# Mutating an antibody against HslJ

Our target is heat shock protein HslJ from Aquimarina, or possibly one domain of it: MKYAGLFLISLLLFGNCNTMNAVNSNDTETVVQSKPKGTYLVTSLYGVDVSKHKLTLIFNPTKKTISGFAGCNSYSCEYNIEENSLTTGFPIGTKIYCEETSNIEKDFFKIFSEEKNQKLEGNILYLTNQNNQKILIAEKTS

We start from this antibody Fv, numbered sequentially along each chain: VH: EVQLQQSGAELVRPGALVKLSCKASGFDDEDVFIHWVKQRPEQGLEWIGWIYLFADKEIYDPRFRGKASITADTSSNTAYLQLSSLTSEDAAVYYCATSDADLIFVLEYWGQGTTLTVSA VL: DIQMTQSPSSLFASLGGKVTITCKASQDIQKLLAWFQHKPGKGPRLLIHYASNLNPGIPSRFSGSGSGRDYSFSISNLEPEDIATYYCLQAYNFQTFGGGTKLEIK

Here is the predicted structure of the unmutated complex.
Amino acid sequence: MKYAGLFLISLLLFGNCNTMNAVNSNDTETVVQSKPKGTYLVTSLYGVDVSKHKLTLIFNPTKKTISGFAGCNSYSCEYNIEENSLTTGFPIGTKIYCEETSNIEKDFFKIFSEEKNQKLEGNILYLTNQNNQKILIAEKTS
Amino acid sequence: EVQLQQSGAELVRPGALVKLSCKASGFDDEDVFIHWVKQRPEQGLEWIGWIYLFADKEIYDPRFRGKASITADTSSNTAYLQLSSLTSEDAAVYYCATSDADLIFVLEYWGQGTTLTVSA
Amino acid sequence: DIQMTQSPSSLFASLGGKVTITCKASQDIQKLLAWFQHKPGKGPRLLIHYASNLNPGIPSRFSGSGSGRDYSFSISNLEPEDIATYYCLQAYNFQTFGGGTKLEIK
């Protein structure tokens, strides 16, 4: 089933990437935009510490896919990043049932259907919703 | 040049335990899923389970729970298949196979197979 | 458990001809299906993934199609090297191989 949500592809304009509240310098814009690459371990999902479940986001910018382990199942999903907006297509993957992680996995896959922004600060990846709430936090695994 | 190198043939007695190995090389990182597949000549191919080496997490086909144990040494990208309480139905060729993390159902790379013989 | 019914169990065909093999799943597997070629003494070879995507390096005379529960695999312009056993694999809920199809030429 092909449902790539609505992809509004427009010209990329690099302007104000991330505005930092702690940056009170001389109104100097910071050029920011490391795009995520490689493996990130999810540590927080909707405010809950999920580190023990070993959820992963593996960014492949060449294939434009996010893949990994969702707690029981593997998954793969197309993605695109425009400015800070992370757009994801419909994830495909295995559908095995694991009672222990079924709720965590459901919440993890909900991320892919939400409007979200990504922010990469060093080795930490943040996904935020339209209200600037952090819905996912992940750490680069080296 | 992705390679899967499996351990050598095994001859074991009924009721015994055996541990087979599969070493993956040629990958850029530790995002490797290793699958184990059983092949008996008249029964075709049977998927046993997989392990995600990075997280040391495994999943089994329900028919192999209690028979198979999949483990890994993530530092060497090596997976192990342990088979217990061996019977003649366990005599088979065992393959390991891997996929890129983003295409777990692809099984693109296969080991050479390990022949397990069970004899009284 | 998802059952995969692969048909036929064996085929005889002529060089240069075309064969079609089918797999029917017991439930919708959302195209999470692959096709493999298996020859004695070697590990299986991935031909097609996601029902219709040709794996890199596989000749275009191999093709796959289908959705839902019903999937097909075809080989056109048969060559002697195509003598093998072919398997479908569903990867939607655990993984289940079809029973296999032994292709013989002549």

No experiment stands behind these structures or binding outcomes; all are predictions.

## Heavy-chain p.Ile104Leu

By the model's reckoning, the p.Ile104Leu variant is a stronger binder than the starting design. In CDR-H3, isoleucine rests against target Ser74. Leucine keeps that contact and adds target Gly68, while heavy-chain Ala101 now meets target Ile58. Moving the branch point away from the backbone may suit this patch of small residues. This variant becomes the current lead.

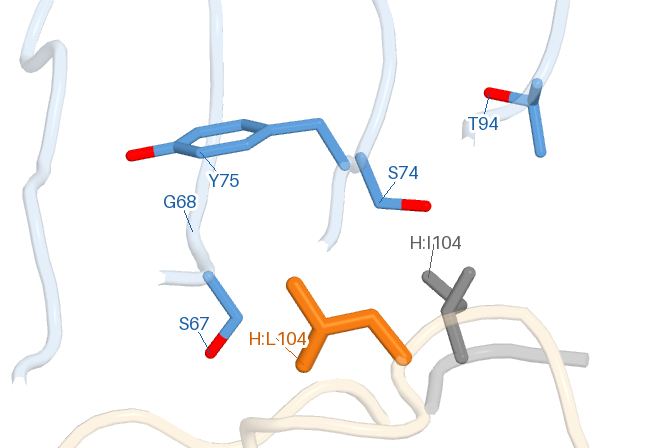
Heavy-chain p.Ile104Leu, with the old side chain gray, the new one orange, and target residues including Gly68 and Ser74 blue. Here and below, any dashes link polar atoms that lie close in one sampled model; the discussion ignores those that don't recur across predictions.

## Heavy-chain p.Leu104Tyr

Next we evaluate p.Leu104Tyr, and the variant is predicted to bind about as tightly as the current lead. Tyrosine keeps leucine's partners, adds target Ser67 and Tyr75, and hydrogen-bonds to the latter's backbone. However, heavy-chain Ala101 loses target Ile58, so gains and losses may cancel. We keep leucine.

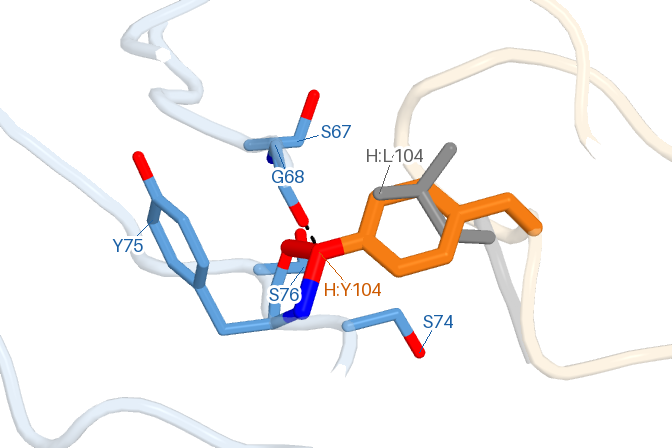
Heavy-chain p.Leu104Tyr beside target Ser67, Gly68, Ser74 and Tyr75.

## Heavy-chain p.Ala55Asp

We make a change in CDR-H2, p.Ala55Asp, and the predicted outcome is a large decline in binding. Alanine sits against target Lys54, so an acid might seem a natural partner. Yet the variant cannot be placed reliably on the target, leaving no contacts to explain the loss. Alanine stays.

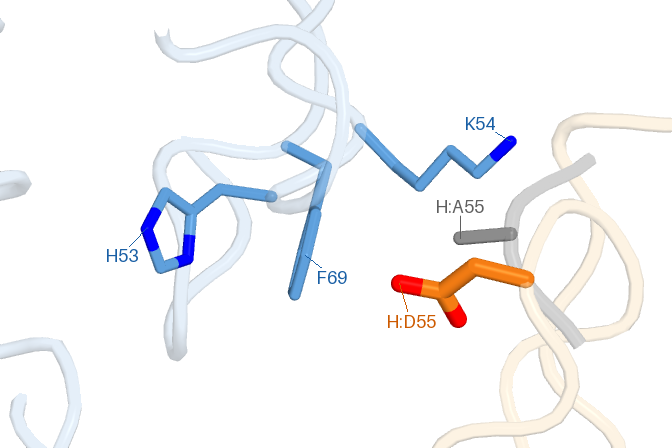
Heavy-chain p.Ala55Asp near target His53, Lys54 and Phe69.

## Heavy-chain p.Phe54Tyr

As modelled, the p.Phe54Tyr variant is a weaker binder than the current lead. This CDR-H2 phenylalanine touches target Leu41, Lys54, Thr56 and Thr141, and tyrosine retains all but Lys54. The added hydroxyl may be awkward to accommodate, and we leave it behind.

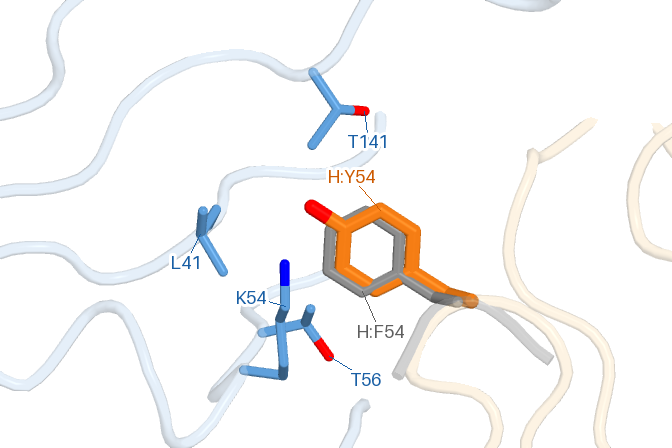
Heavy-chain p.Phe54Tyr among target Leu41, Lys54, Thr56 and Thr141.

## Heavy-chain p.Asp31Leu and p.Phe54Leu

Now p.Asp31Leu and p.Phe54Leu are evaluated together, and the result is a tighter predicted binder than the current lead. In CDR-H1, Asp31 hydrogen-bonds to target Thr39 and touches target Ile58, whereas leucine finds no lasting partner. At heavy-chain position 54, the ring's broad contact gives way to a light brush with target Leu41 and Thr56. These thinner contacts do not explain the gain, and neither mutation can be credited alone. Both go forward.

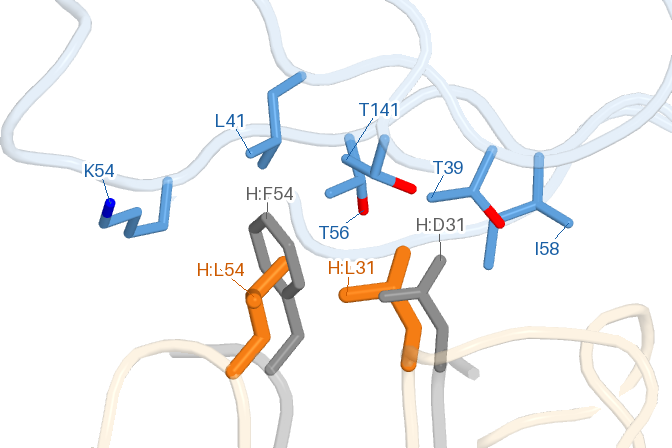
Heavy-chain p.Asp31Leu and p.Phe54Leu with target Thr39, Leu41, Thr56 and Ile58.

## Heavy-chain p.Tyr52Lys and p.Leu104Phe

We make a paired change, p.Tyr52Lys with p.Leu104Phe, and predicted binding declines sharply. In the current lead, Tyr52 of CDR-H2 hydrogen-bonds to target Thr56 and the backbone of target Lys54, and leans on target Phe69. Heavy-chain Leu104 covers target Gly68 and Ser74. The variant yields no trustworthy complex. Losing the tyrosine is a plausible cause, but the bulkier residue at 104 could contribute. We keep neither.

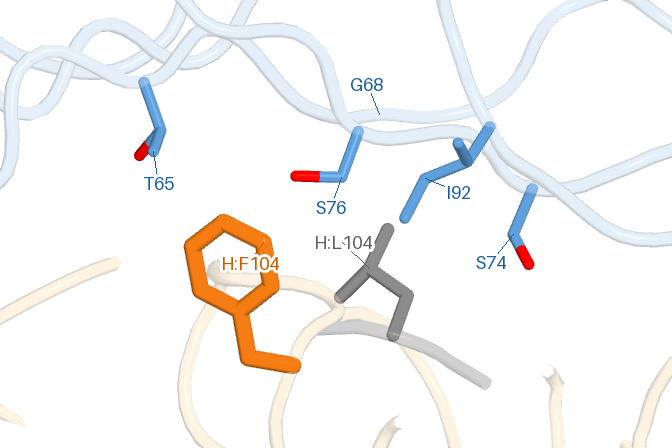
Heavy-chain p.Leu104Phe, laid onto the earlier design's pose, near target Gly68, Ser74 and Ser76.

## Heavy-chain p.Asp102Glu

By the model's estimate, the p.Asp102Glu variant is a far stronger binder than the current lead. This CDR-H3 aspartate makes a salt bridge with target Lys63 and a backbone hydrogen bond to target Ser76. Glutamate, one methylene longer, gives up both and lies against target Ile58.

The antibody also resettles. Heavy-chain Trp50 gains target Phe69, heavy-chain Leu54 gains target Lys54, and light-chain Leu32 gains target Thr94, while heavy-chain Ala101 loses its backbone hydrogen bond to target Ser67. The benefit probably comes from this new fit across several loops. This is now the current lead.

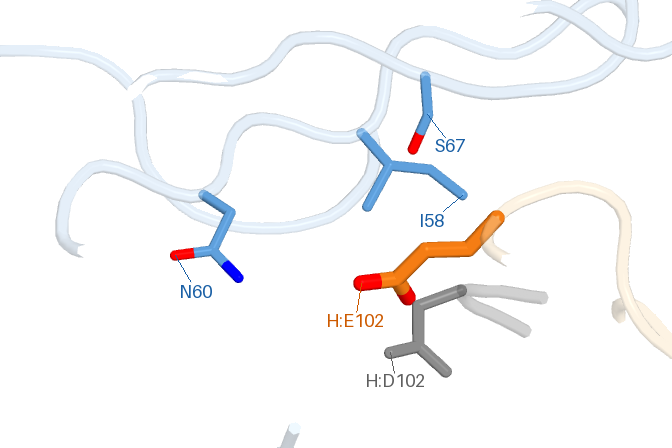
Heavy-chain p.Asp102Glu near target Ile58, Asn60 and Ser67, with the old binder laid onto the new pose.

## Heavy-chain p.Tyr52Asp and p.Leu54Ile

Here we evaluate p.Tyr52Asp with p.Leu54Ile, and the variant is predicted to bind far more loosely than the current lead. Heavy-chain Tyr52 normally lies against target Lys54 and Phe69 and hydrogen-bonds to the lysine's backbone, while heavy-chain Leu54 meets target Leu41 and Lys54. No dependable arrangement emerges for the variant. Suspicion again falls on losing the ring, though isoleucine is not tested alone. Both mutations are dropped.

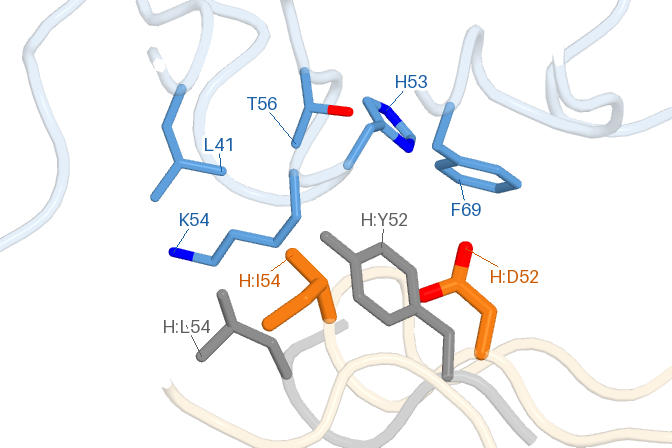
Heavy-chain p.Tyr52Asp and p.Leu54Ile, laid onto the earlier design's pose, beside target Leu41, Lys54 and Phe69.

## Heavy-chain p.Tyr52Ser and p.Leu54Phe

We introduce p.Tyr52Ser and p.Leu54Phe, and the computed outcome is a steep decline in binding. Phenylalanine keeps leucine's partners, but serine holds none of tyrosine's. Heavy-chain Leu31 also loses target Thr39, which it reaches in the current lead, and heavy-chain Glu102 loses target Ile58. This points toward the tyrosine without isolating it. The lead is unchanged.

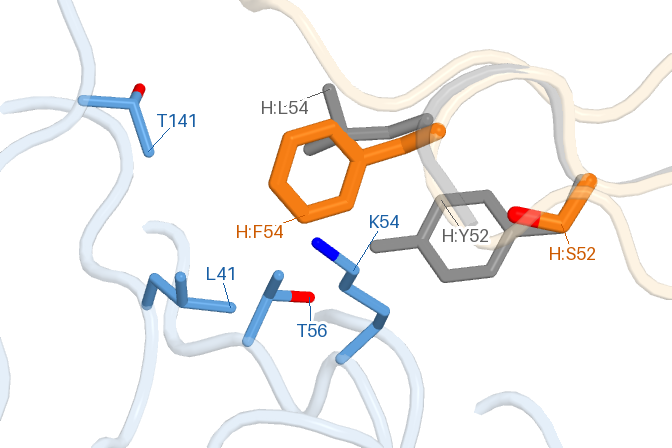
Heavy-chain p.Tyr52Ser and p.Leu54Phe near target Leu41, Lys54 and Thr56, with the old binder laid onto the new pose.

## Heavy-chain p.Asp28Thr and p.Ile59Val

According to the model, the variant with p.Asp28Thr and p.Ile59Val is about as good a binder as the current lead. Position 28 in CDR-H1 has no consistent partner either way. In CDR-H2, isoleucine grazes target Ile96 and Cys98, while valine settles against Ile96. These seem to be peripheral adjustments, and we adopt neither.

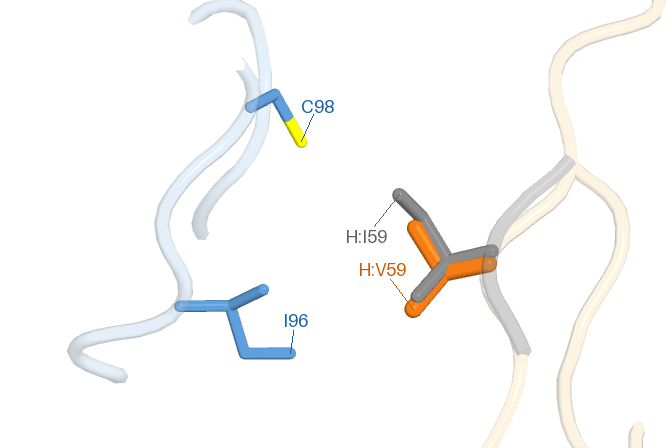
Heavy-chain p.Ile59Val beside target Ile96 and Cys98.

## Heavy-chain p.Ala101Pro

Under evaluation now is p.Ala101Pro, and the variant is expected to bind about as tightly as the current lead. Alanine in CDR-H3 nestles against target Gly68 and Phe69, while proline retains only Gly68. Its compact, nonpolar ring appears tolerated but brings no advantage, so alanine remains.

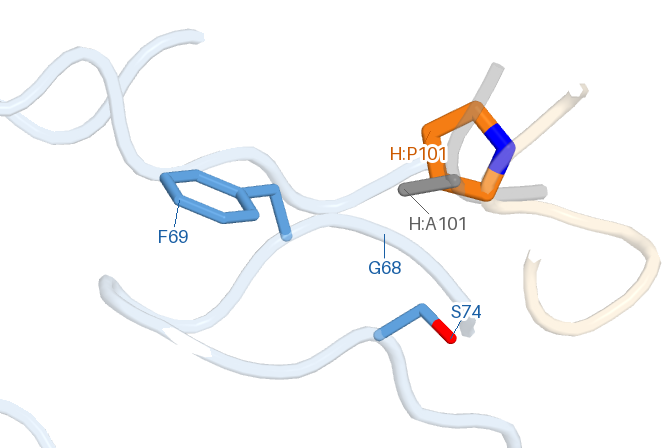
Heavy-chain p.Ala101Pro beside target Gly68, Phe69 and Ser74.

## Heavy-chain p.Ala101Thr

We change the same position with p.Ala101Thr, and predicted binding falls a long way. Threonine trades target Gly68 and Phe69 for a backbone hydrogen bond to target Ser67, and the antibody moves. New contacts form, including heavy-chain Phe33 with target Ser74, but heavy-chain Leu31 leaves target Thr39 and Thr56, and heavy-chain Leu54 leaves target Leu41. A branched, polar side chain may not fit the lead's arrangement. We keep alanine.

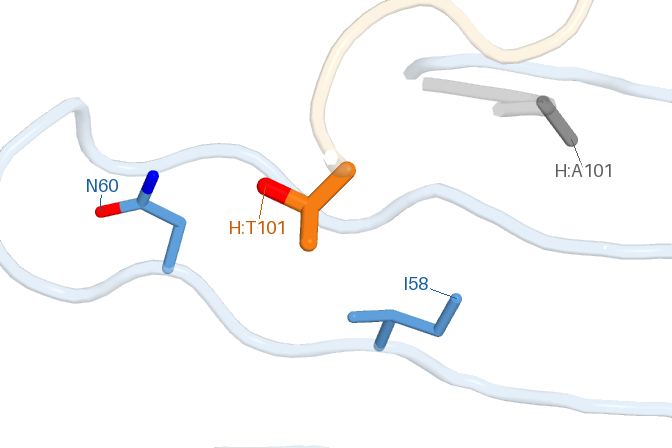
Heavy-chain p.Ala101Thr near target Ile58 and Asn60, with the old binder laid onto the new pose.

## Heavy-chain p.Phe105Trp

By the model's reckoning, the p.Phe105Trp variant is a weaker binder than the current lead. This CDR-H3 phenylalanine touches target Phe69, Ser74 and Thr94. Tryptophan loses Phe69 and spreads onto target Tyr75, Ser76, Ile92 and Gly93. As the antibody repositions, heavy-chain Trp50 also loses target Phe69, and heavy-chain Leu31 loses its threonine partners. The larger ring seems to gain local contact at other loops' expense, so phenylalanine stays.

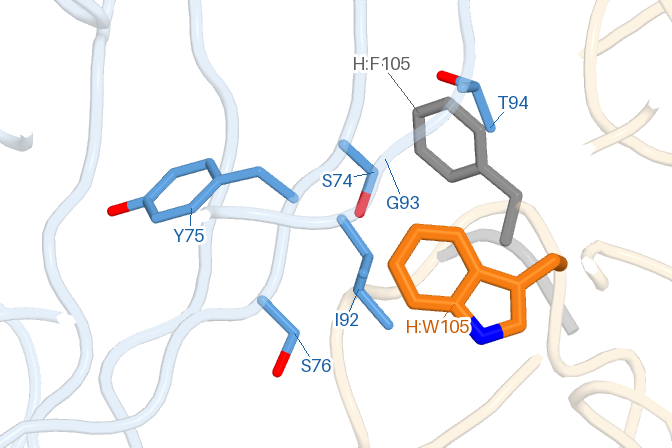
Heavy-chain p.Phe105Trp near target Ser74, Tyr75, Ile92 and Thr94, with the old binder laid onto the new pose.

## Heavy-chain p.Ala101Lys

We evaluate p.Ala101Lys, and the result is a far looser predicted binder than the current lead. Like threonine, lysine exchanges target Gly68 and Phe69 for the backbone bond to target Ser67, and the complex rearranges. Despite new contacts elsewhere, heavy-chain Leu31, Trp50 and Leu54 lose target Thr39, Phe69 and Lys54, respectively. There is probably little room here for a long, charged side chain, and we discard it.

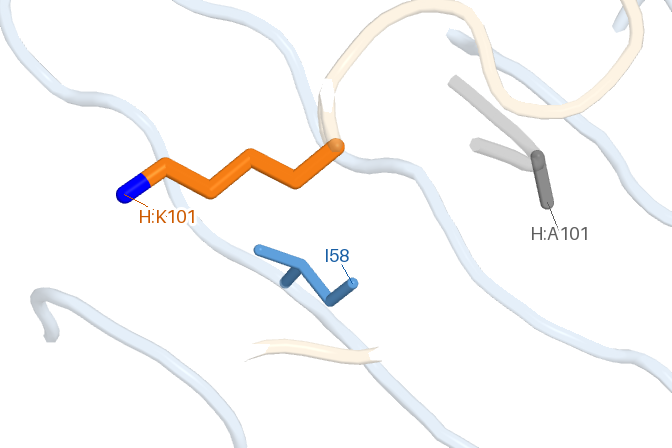
Heavy-chain p.Ala101Lys near target Ile58, with the old binder laid onto the new pose.

## Heavy-chain p.Ala55Lys

Back in CDR-H2 the change is p.Ala55Lys, and the modelled outcome is a large drop in binding. Lysine keeps alanine's contact with target Lys54 and adds target His53, but the antibody is displaced. Heavy-chain Leu31 loses its partners, heavy-chain Leu54 loses target Leu41, and the bond to target Ser67 returns. Since aspartate also fares badly, size or charge of either sign is a likelier problem than simple repulsion. Alanine is retained.

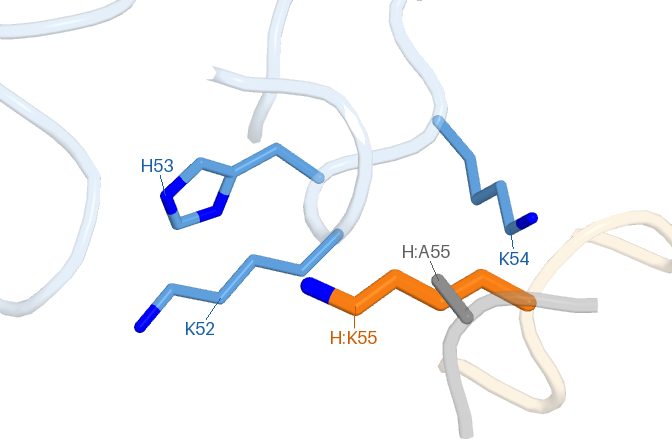
Heavy-chain p.Ala55Lys beside target Lys52, His53 and Lys54.

## Heavy-chain p.Phe105Gly

As computed, the p.Phe105Gly variant is about as good a binder as the current lead. The ring's contacts with target Phe69, Ser74 and Thr94 dwindle to a faint touch on Ser74. The contacts do not explain why this costs so little. The current lead stands.

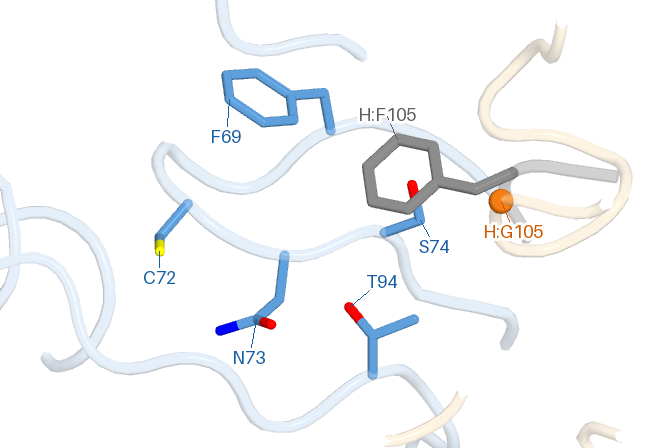
Heavy-chain p.Phe105Gly beside target Phe69, Ser74 and Thr94.

## The resulting design and its lessons

The best design carries heavy-chain p.Asp31Leu, p.Phe54Leu, p.Asp102Glu and p.Ile104Leu. It is predicted to bind far better than the start, and its interface is modelled with confidence.

Here is its sequence: VH: EVQLQQSGAELVRPGALVKLSCKASGFDDELVFIHWVKQRPEQGLEWIGWIYLLADKEIYDPRFRGKASITADTSSNTAYLQLSSLTSEDAAVYYCATSDAELLFVLEYWGQGTTLTVSA VL: DIQMTQSPSSLFASLGGKVTITCKASQDIQKLLAWFQHKPGKGPRLLIHYASNLNPGIPSRFSGSGSGRDYSFSISNLEPEDIATYYCLQAYNFQTFGGGTKLEIK

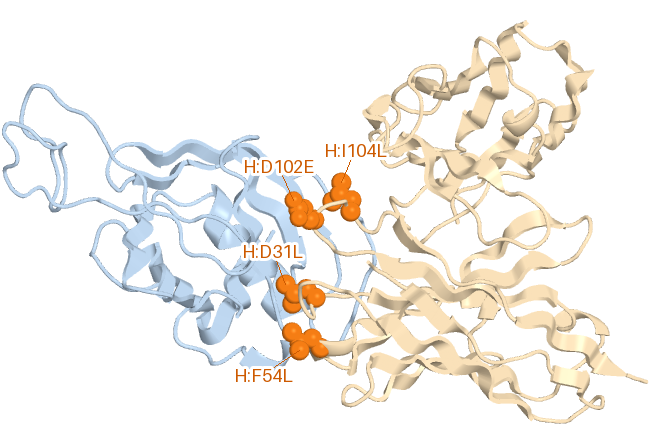
The whole final complex, with the target pale blue, the binder pale orange, and side chains that differ from the start as orange spheres.

So what does HslJ want? The predictions favor an aromatic cluster of heavy-chain Phe33, Trp50 and Tyr52 around target Phe69, with the tyrosine also bonded to the backbone of target Lys54. Light-chain Leu32, Tyr50, Tyr92 and Phe94 hold the target loop from Ile92 to Ile96, though no variant tests them.

On the heavy chain, the predictions most clearly favor glutamate at 102, against target Ile58. They also favor leucine at 104, where tyrosine does about as well, and leucines at 31 and 54 as a pair. Positions 55 and 101 do best compact and nonpolar, with alanine at both and proline tolerated at 101.

They argue against a charge at heavy-chain 55, threonine or lysine at 101, tyrosine at 54, and tryptophan at 105, where even glycine suffices. Every variant lacking heavy-chain Tyr52 fares far worse, although each carries a second mutation. Overall, the predictions favor side chains that let the loops sit on the target together over those that merely add contacts of their own.